# Fitting a minibinder to a helical surface of a LuxR family regulator

A binder at this site had to cover exposed hydrophobic side chains while accommodating the charged and polar groups among them. Burying a nonpolar surface is generally favorable, but a polar group stripped of water needs a new partner. The target was a LuxR family transcriptional regulator from Burkholderiales, and the binder was a three-helix protein of 63 residues.

Target sequence: MANSRAVEEDAASEETAPMKKNMLIVEDHPFVAEATKSLFLAMADDHVEISRNSDDAMARLHARTDWFRIWLDVDVPGAQGLSLVRHVHDIGLAPRAAVITASDNPQWQADVESMGFLGYVLKTASVEEFSRALRDIMNGRPCFSRSRHPRQPSHLTHRQIEILSLLHDGLNTKHIARQLNLSPGTIDNHVSNVISALRANDRTHAVALGMQYGYIRHHA

Starting binder sequence: MKLTPKEVIEIIRVGAYMEEPKEAGKDSPFKNKEERKKVMKELKERRKNPEKAKEFKEYFFKR

The predicted pose of the binder on its target:
Amino acid sequence: MANSRAVEEDAASEETAPMKKNMLIVEDHPFVAEATKSLFLAMADDHVEISRNSDDAMARLHARTDWFRIWLDVDVPGAQGLSLVRHVHDIGLAPRAAVITASDNPQWQADVESMGFLGYVLKTASVEEFSRALRDIMNGRPCFSRSRHPRQPSHLTHRQIEILSLLHDGLNTKHIARQLNLSPGTIDNHVSNVISALRANDRTHAVALGMQYGYIRHHA
Amino acid sequence: MKLTPKEVIEIIRVGAYMEEPKEAGKDSPFKNKEERKKVMKELKERRKNPEKAKEFKEYFFKR
């Protein structure tokens, strides 16, 4: 049986007789997409669709226009720069859409804001600030960063980026040490410093943040 | 595997557990396929659990 929370949401829906709202998530990473869907469905019993690339997103946007919220990652296969953002604007859905990105790109932020989007949310924000931004967007309140260089704890050195890239390639400490002509202990120190600099929980998280912050690239 | 509400938000924010490495050694920091399947299963099952949904909503909206 649904718990008191589900009963409360059903009662609220029946009080106003609202239709289920359609949510679109444009995100090529299955874990991110499913976690985002879990967030939306925890808040309301809505219809949520996930699109993993630009072509599929455009097909879904063509098939219906009654999207209540559109959640856009700009770095999906088939999209170039703000191409998908511009399409959403061109079909009149910008007021229902927000961009979520690891990239602190002032020109992109300005463009997205000028198109009338609900938000441009930086993944570099703290968990608290990110959660607040998500709440604002779901409530239809505009949310745009005003900082050019958000919350990154420090810039990585060239050596740190190099090590992060090799971790992304799956090399272990011994392989990295051999490739860079350093001791394994030195590599362990560098990895620890990279994890700390990115405020990561572990090596896997550090690589993910490195991709999101633009230190290393997706190759797809 | 059990995910807290904060960990779900971190998956959304920074994509933890996202990439399977192209070439992985045994001491690689990346999760294997079985761990990734468990995380995906947990994400799908937790939204069907009313107590987990309430926990998430309280974490998310009480801040």
């Amino acid at each position: 049986m649904a718990n008191s929370r589900a009963v409360e949401e059903d009662a609220a829906s029946e009080e106003t007789a609202p239709m289920k709202k359609n949510m679109l998530i444009v995100e090529d990473h299955p874990f991110v997409a499913e976690a985002t869907k879990s967030l939306f469905l925890a808040m309301a019993d809505d219809h949520v669709e996930i699109s993993r690339n630009s072509d599929d997103a455009m097909a879904r946007l063509h098939a219906r226009t009654d999207w209540f919220r559109i959640w856009l990652d700009v770095d999906v296969p088939g999209a170039q720069g703000l191409s998908l953002v511009r399409h959403v604007h061109d079909i009149g859905l910008a007021p229902r859409a927000a961009v979520i990105t690891a990239s602190d790109n002032p020109q992109w932020q300005a463009d997205v804001e000028s198109m009338g989007f609900l938000g441009y949310v930086l993944k570099t924000a703290s968990v608290e600030e990110f959660s607040r931004a998500l709440r604002d967007i779901m409530n239809g309140r505009p949310c745009f960063s005003r900082s050019r260089h958000p919350r990154q704890p420090s810039h990585l050195t060239h050596r740190q980026i190099e090590i992060l890239s090799l971790l992304h390639d799956g090399l272990n400490t011994k392989h990295i040490a051999r490739q860079l002509n350093l001791s394994p202990g030195t590599i362990d120190n560098h990895v620890s410093n990279v994890i700390s600099a990115l405020r990561a929980n572990d090596r896997t998280h550090a690589v993910a943040l490195g991709m999101q912050y633009g230190y290393i690239r997706h190759h797809a | 595997m059990k995910l807290t509400p904060k960990e779900v938000i971190e998956i959304i924010r920074v994509g933890a557990y996202m990439e399977e490495p192209k070439e992985a050694g045994k001491d690689s920091p990346f999760k294997n396929k079985e761990e990734r399947k468990k995380v995906m299963k947990e994400l799908k099952e937790r939204r069907k659990n009313p107590e987990k949904a309430k926990e998430f909503k309280e974490y998310f909206f009480k801040r």

Binder helix 1 lay against target F31, A35, L39, V127 and F130. Helix 2 ran along the target from P30 to L41, and helix 3 covered target L39, A42, M43 and R135. Every structure and every change in binding described here came from computation, not experiment. Each mutant was made from the working design, the best one found up to that point, and compared with it.

## Y59->W and R63->Q

Binder Y59, in helix 3, only grazed target V127, while the terminal R63 formed a salt bridge with target E128 and a backbone hydrogen bond to target R135. Together, Y59->W and R63->Q were predicted to improve binding, and both entered the working design.

W59 lightly touched target S131, and Q63 lightly touched target R135. Elsewhere, binder E19 and A53 gained contacts with target H29 and A42, respectively. This added packing may have outweighed the lost salt bridge, but neither replacement could be credited alone.

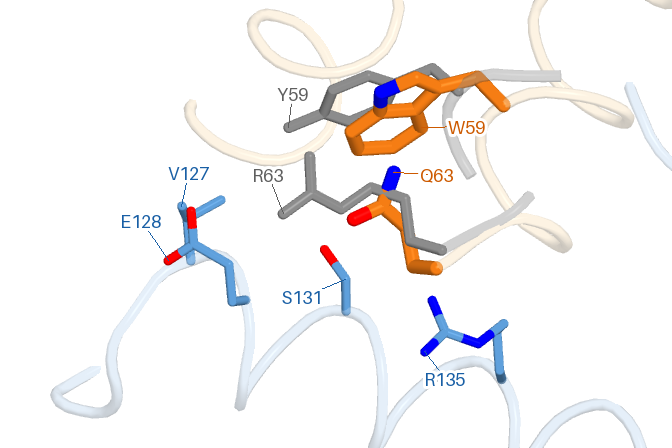
Y59->W and R63->Q near target V127, E128, S131 and R135, with old side chains in gray, new ones in orange and target residues in blue. The close-ups each come from a single predicted structure, whose polar contacts are dashed; a bond that most other predictions lack is treated as absent in the text.

## L43->K

In helix 2, binder L43 rested against target E34 and A35, and its backbone hydrogen-bonded to target S38. With L43->K, the binder was far less likely to bind, by the model. No reliable arrangement of the complex emerged. Although lysine might have paired with the nearby glutamate, burying its charge probably cost more than such a pair could return.

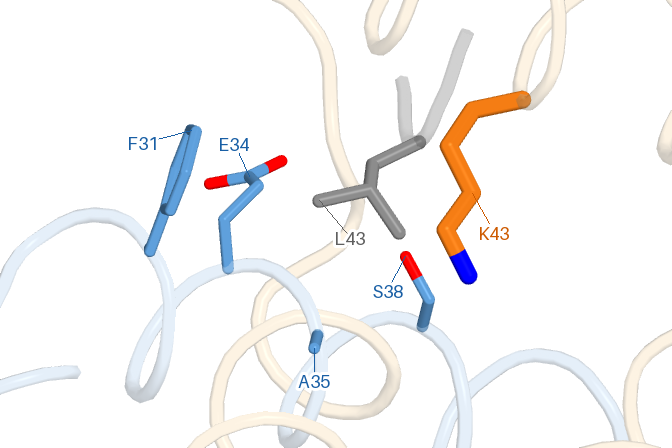
L43->K, overlaid on the working design's pose, with target F31, E34, A35 and S38.

## M18->F

The binder loop residue M18 touched target F31. M18->F left predicted binding about the same and was not kept. The new ring found no lasting contact with the target, which suggested that the methionine contact contributed little.

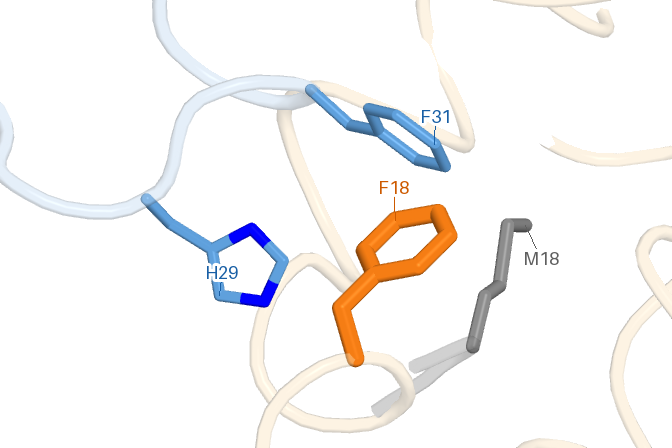
M18->F with target H29 and F31.

## F60->M

Binder F60, in helix 3, lay against target L39, M43, L134, R135 and M138, with a backbone hydrogen bond to R135. The calculation favored F60->M, and it was carried forward.

M60 touched target L39 and R135, while binder W59 and Q63 settled against target S131. A slimmer, more flexible side chain may have let the end of the helix sit better, even though it reached less of the target itself.

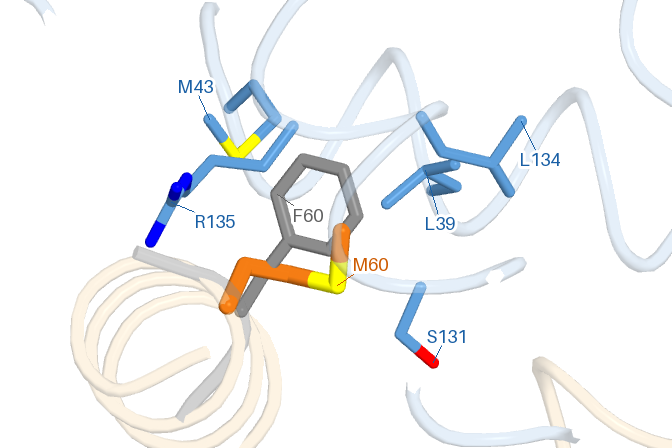
F60->M among target L39, M43, S131, L134 and R135.

## A16->K and L43->E

Binder A16, in a loop, had no regular partner, whereas L43 sat against target E34 and A35 and bonded through its backbone to S38. The mutant carrying A16->K and L43->E was expected to be a much weaker binder, and it could not be placed on the target with confidence. An acid beside target E34 was a plausible cause, in line with the earlier result for a charge at this position, although K16 may have contributed.

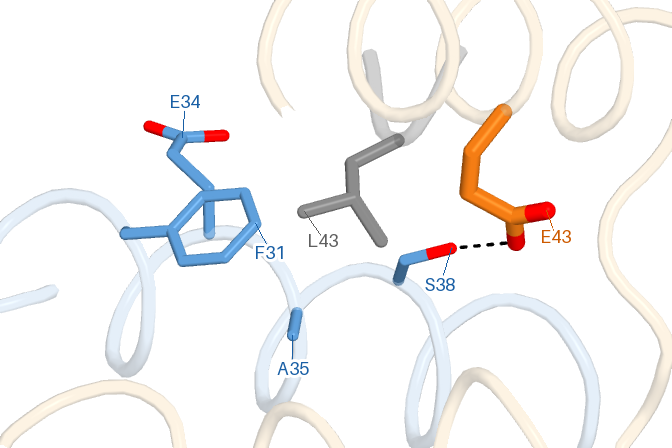
L43->E with target F31, E34, A35 and S38.

## R47->Q

Binder R47, in helix 2, formed a salt bridge with target E34 and lay along K37, S38 and L41, close to the positive charge of K37. The R47->Q mutant was predicted to bind better and became the working design.

Q47 preserved the packing and hydrogen-bonded to target S38 and to both the side chain and backbone of target E34. The neutral amide probably suited this mixed patch because it satisfied polar groups without repelling the lysine.

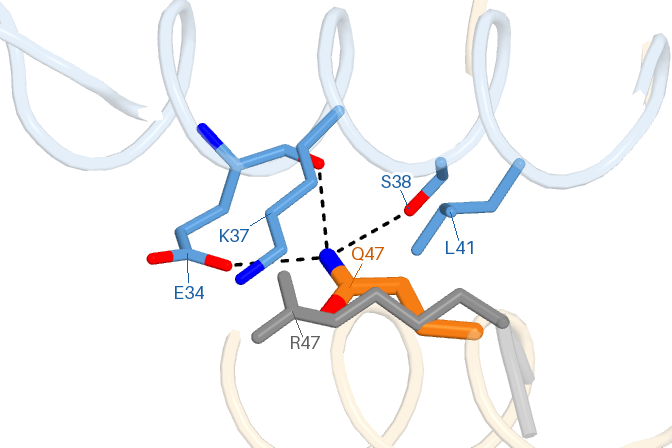
R47->Q beside target E34, K37, S38 and L41.

## R13->A and Q47->S

From helix 1, binder R13 hydrogen-bonded to the backbone of target K123 and A125 and lay against K123, S126, V127 and F130. Binder Q47 bridged target E34 and S38. Shortening both, through R13->A and Q47->S, was predicted to impair binding severely.

A13 retained only contact with target K123, and S47 only a hydrogen bond to target E34. The binder shifted, and its M18, L43 and Q63 also lost interactions. The short side chains apparently could not reach most of the former partners, though the blame could not be divided between them.

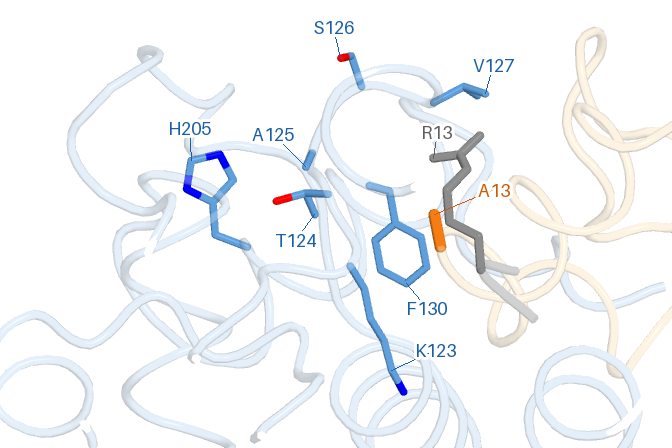
R13->A with target K123, A125, S126, V127 and F130.

## A24->F

Binder A24 sat in a loop, without sustained contact with the target. A24->F was strongly disfavored by the calculation.

F24 found no partner on the target either, but the binder moved. Its F30 met target F31, its R13 left target S126, and its Q63 lost target S131 and R132. The bulky ring may have reshaped the loop and disturbed the interface indirectly.

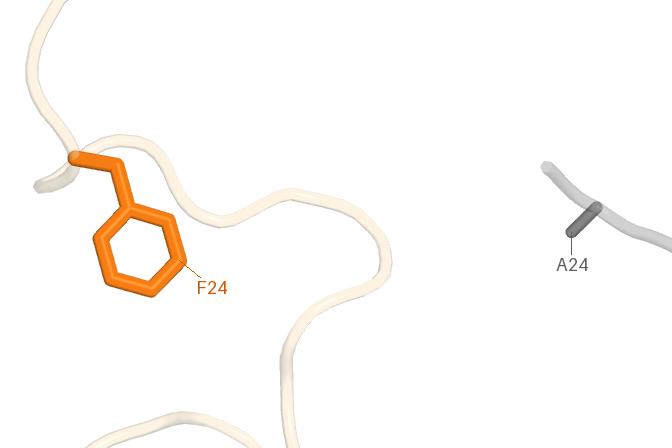
A24->F, with no target residue near enough to be drawn.

## M18->Y and F56->L

Binder M18 touched target F31 from its loop, and F56, in helix 3, covered target S38, L39 and A42. With M18->Y and F56->L, the mutant was predicted to bind about as well as before, and neither replacement was retained.

Y18 made no stable contact, while L56 still reached target L39 and A42. In a shifted pose, binder I9, A16 and E19 gained interactions with target L39, H29 and F31, respectively, and binder G15 lost its hydrogen bond to H29. Gains and losses may have balanced.

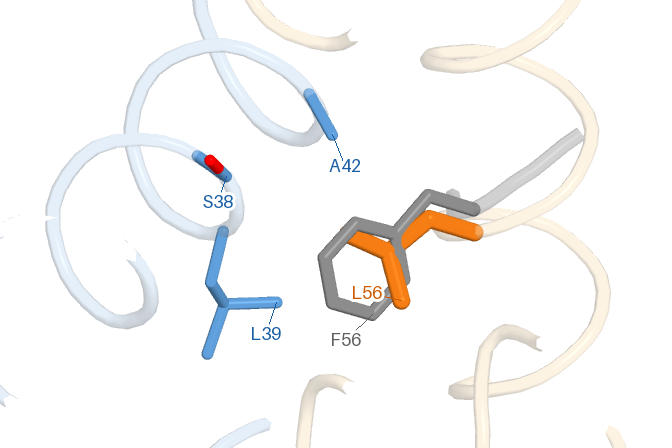
F56->L with target S38, L39 and A42.

## E19->D and A24->F

Of these binder loop residues, E19 leaned on target H29 and A24 had no consistent contact. Combining E19->D with A24->F made the design much less likely to bind, by the model.

D19 only brushed target H29, and F24 again had no steady partner. The binder shifted, gaining some packing at target H29 and F31 but losing backbone hydrogen bonds to target H29 and R132. Since A24->F had been strongly disfavored alone, it could account for the result without any harm from D19.

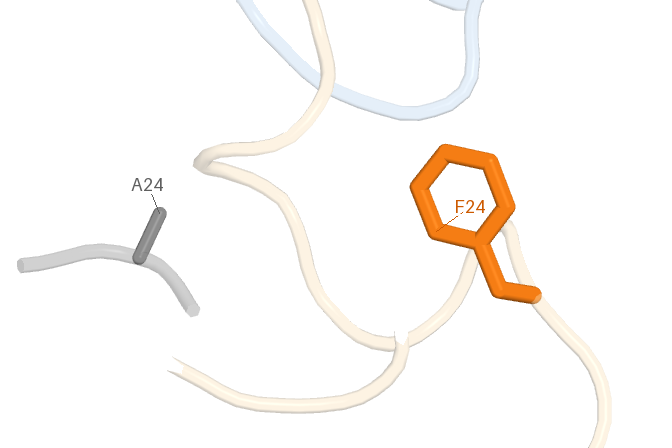
The binder around A24->F, with no target residue within drawing range.

## D27->S

Binder D27, another loop residue, had no persistent target contact in the working design. The calculation was essentially indifferent to D27->S, so aspartate stayed. Serine likewise found no partner, and the loss of the bond between binder G15 and target H29 seemed to matter little.

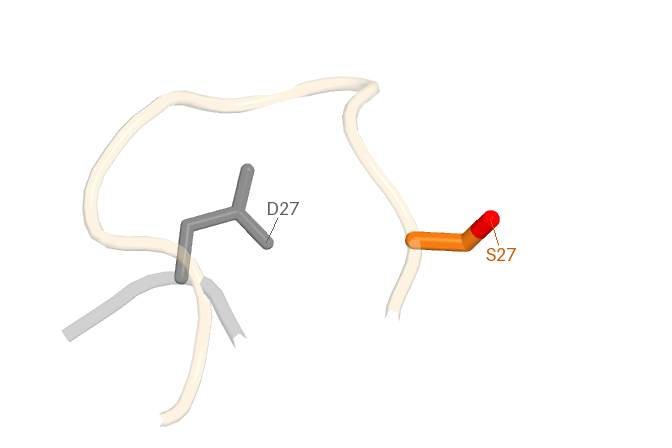
D27->S, with no target residue close enough to appear.

## L43->F

Binder L43 still occupied its place over target E34 and A35, with its backbone bonded to S38. A far weaker binder was expected from L43->F.

F43 kept those contacts, but the pose changed. Binder K44 gained a salt bridge with target E34 and binder F30 reached target F31, while binder V8, G15 and M18 lost their contacts with target A35, H29 and F31, respectively. The ring was probably too bulky to fit without displacing its neighbors. Together with the charged replacements, this suggested a need for both nonpolar character and moderate size.

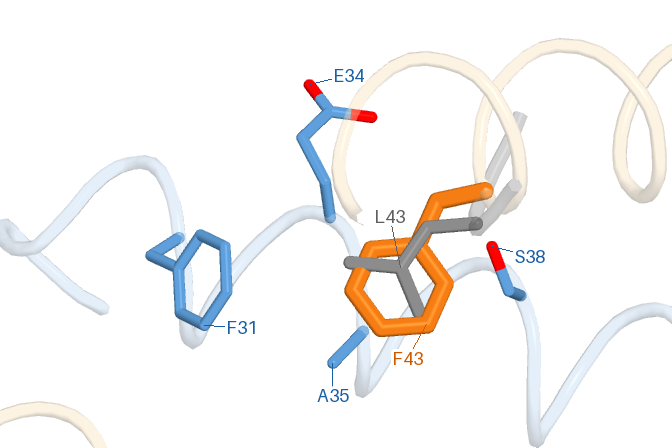
L43->F against target F31, E34, A35 and S38.

## K26->R

The binder loop residue K26 had no steady partner on the target. Although K26->R conserved the charge, the mutant was predicted to bind worse. R26 also stayed unpaired with the target, and binder F61 lost contact with target M43. The contacts did not explain how this distant effect arose.

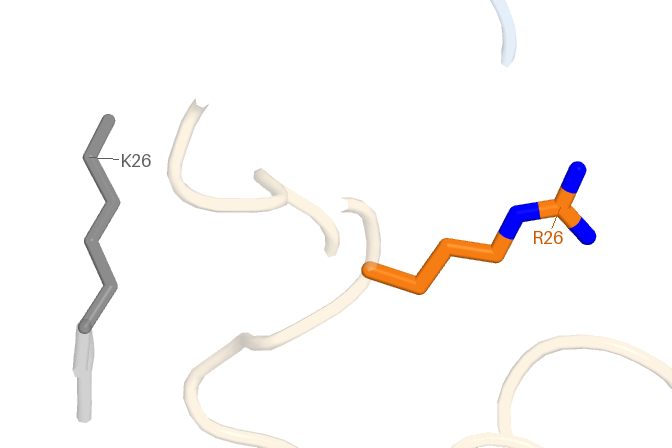
K26->R, with no target residue near enough to be shown.

## K57->R

In helix 3, binder K57 just reached target A42 and M43. After K57->R, the design was about as likely to bind, by the model, and the replacement was not adopted. R57 lay against both residues and hydrogen-bonded to the backbone of target A42. These new interactions may merely have repaid the cost of displacing water.

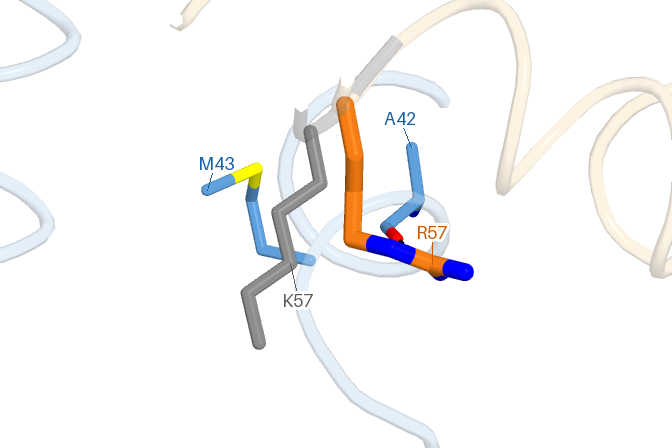
K57->R beside target A42 and M43.

## M60->I

In the working design, binder M60 contacted target L39, S131 and R135, with a backbone hydrogen bond to R135. M60->I was predicted to impair binding.

I60 still touched target L39 and R135, but the pose shifted, and the S131 contact and the hydrogen bond disappeared. Isoleucine branches near the backbone and phenylalanine carries a rigid ring, so methionine's advantage over both may have come from its pliable, unbranched chain.

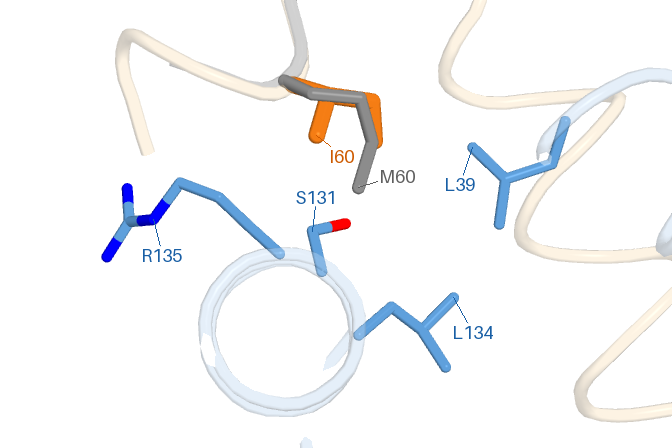
M60->I among target L39, S131, L134 and R135.

## E10->Y and A53->I

Binder E10, in helix 1, touched target V127, and binder A53, in helix 3, touched target A42. The calculation heavily disfavored the pair E10->Y and A53->I.

Y10 lay against target H205 instead, while I53 stayed on target A42. As the binder moved, its Y17 met target M211 and its Q63 lost a backbone hydrogen bond to target R132. Either larger side chain could have forced the movement.

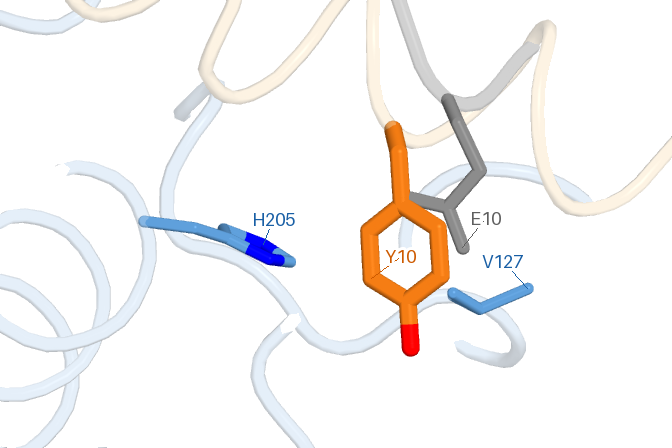
E10->Y with target V127 and H205.

## Q47->L

Binder Q47 hydrogen-bonded to target E34 and S38 while resting on K37, S38 and L41. The Q47->L mutant was predicted to bind far worse, and its position on the target was uncertain. Leucine's side chain cannot form hydrogen bonds, so it probably left unsatisfied a polar patch that both glutamine and arginine had engaged.

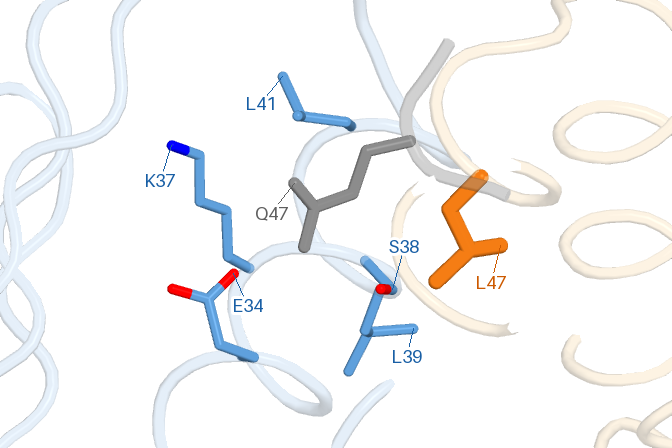
Q47->L, overlaid on the working design's pose, with target E34, K37, S38, L39 and L41.

## Q47->L and Q63->R

Binder Q47 held the same polar patch, and the terminal Q63 touched target S131 and bonded through its backbone to target R132. Q47->L was paired with Q63->R, which restored the original terminus. This mutant was expected to be a much weaker binder, and it yielded no dependable model of the complex. Q47->L alone could explain the result, and the arginine did not rescue it.

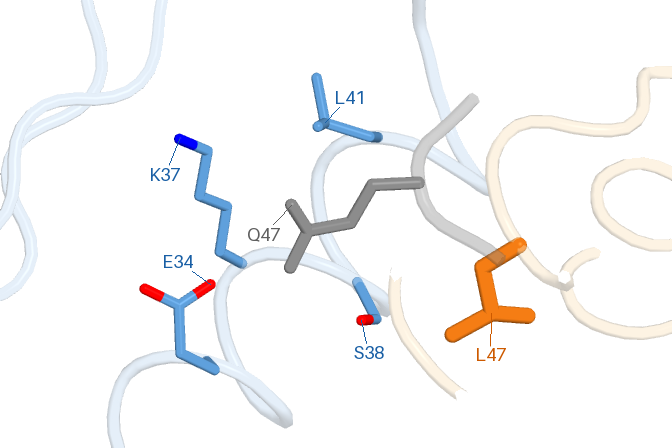
Q47->L from the double mutant, overlaid on the working design's pose, with target E34, K37, S38 and L41.

## The design with R47->Q, Y59->W, F60->M and R63->Q

The best design overall carried R47->Q, Y59->W, F60->M and R63->Q. It was predicted to bind far better than the starting binder, and its interface was modelled with confidence.

Final binder sequence: MKLTPKEVIEIIRVGAYMEEPKEAGKDSPFKNKEERKKVMKELKERQKNPEKAKEFKEWMFKQ

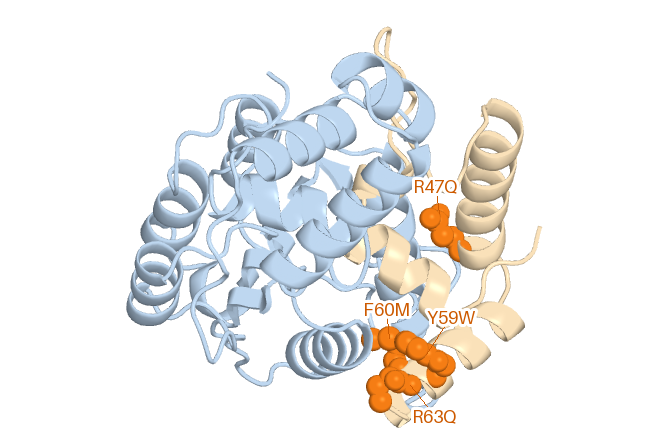
The whole final complex, with the target in pale blue, the binder in pale orange and the side chains that differ from the start as orange spheres.

## What the predictions favored

The favored design covered target F31, A35, L39, A42 and F130 with nonpolar side chains, including binder I9, I11, I12, M40, L43, F56 and M60. At binder position 43, the predictions preferred leucine to a charge or an aromatic ring. At position 60, they preferred flexible methionine to phenylalanine or isoleucine.

Facing target E34, K37 and S38, they favored a neutral, hydrogen-bonding glutamine at binder position 47 over arginine and especially over leucine. Binder R13 appeared to anchor helix 1 to the target backbone, although it was never replaced alone, and W59 and Q63 were favored only as a pair.

Binder positions 18, 27 and 57 tolerated the replacements tried. The predictions argued against a bulky ring at position 24, arginine at 26, and enlarging 10 and 53 together. Even loop residues without steady target contacts could therefore not be assumed free to change.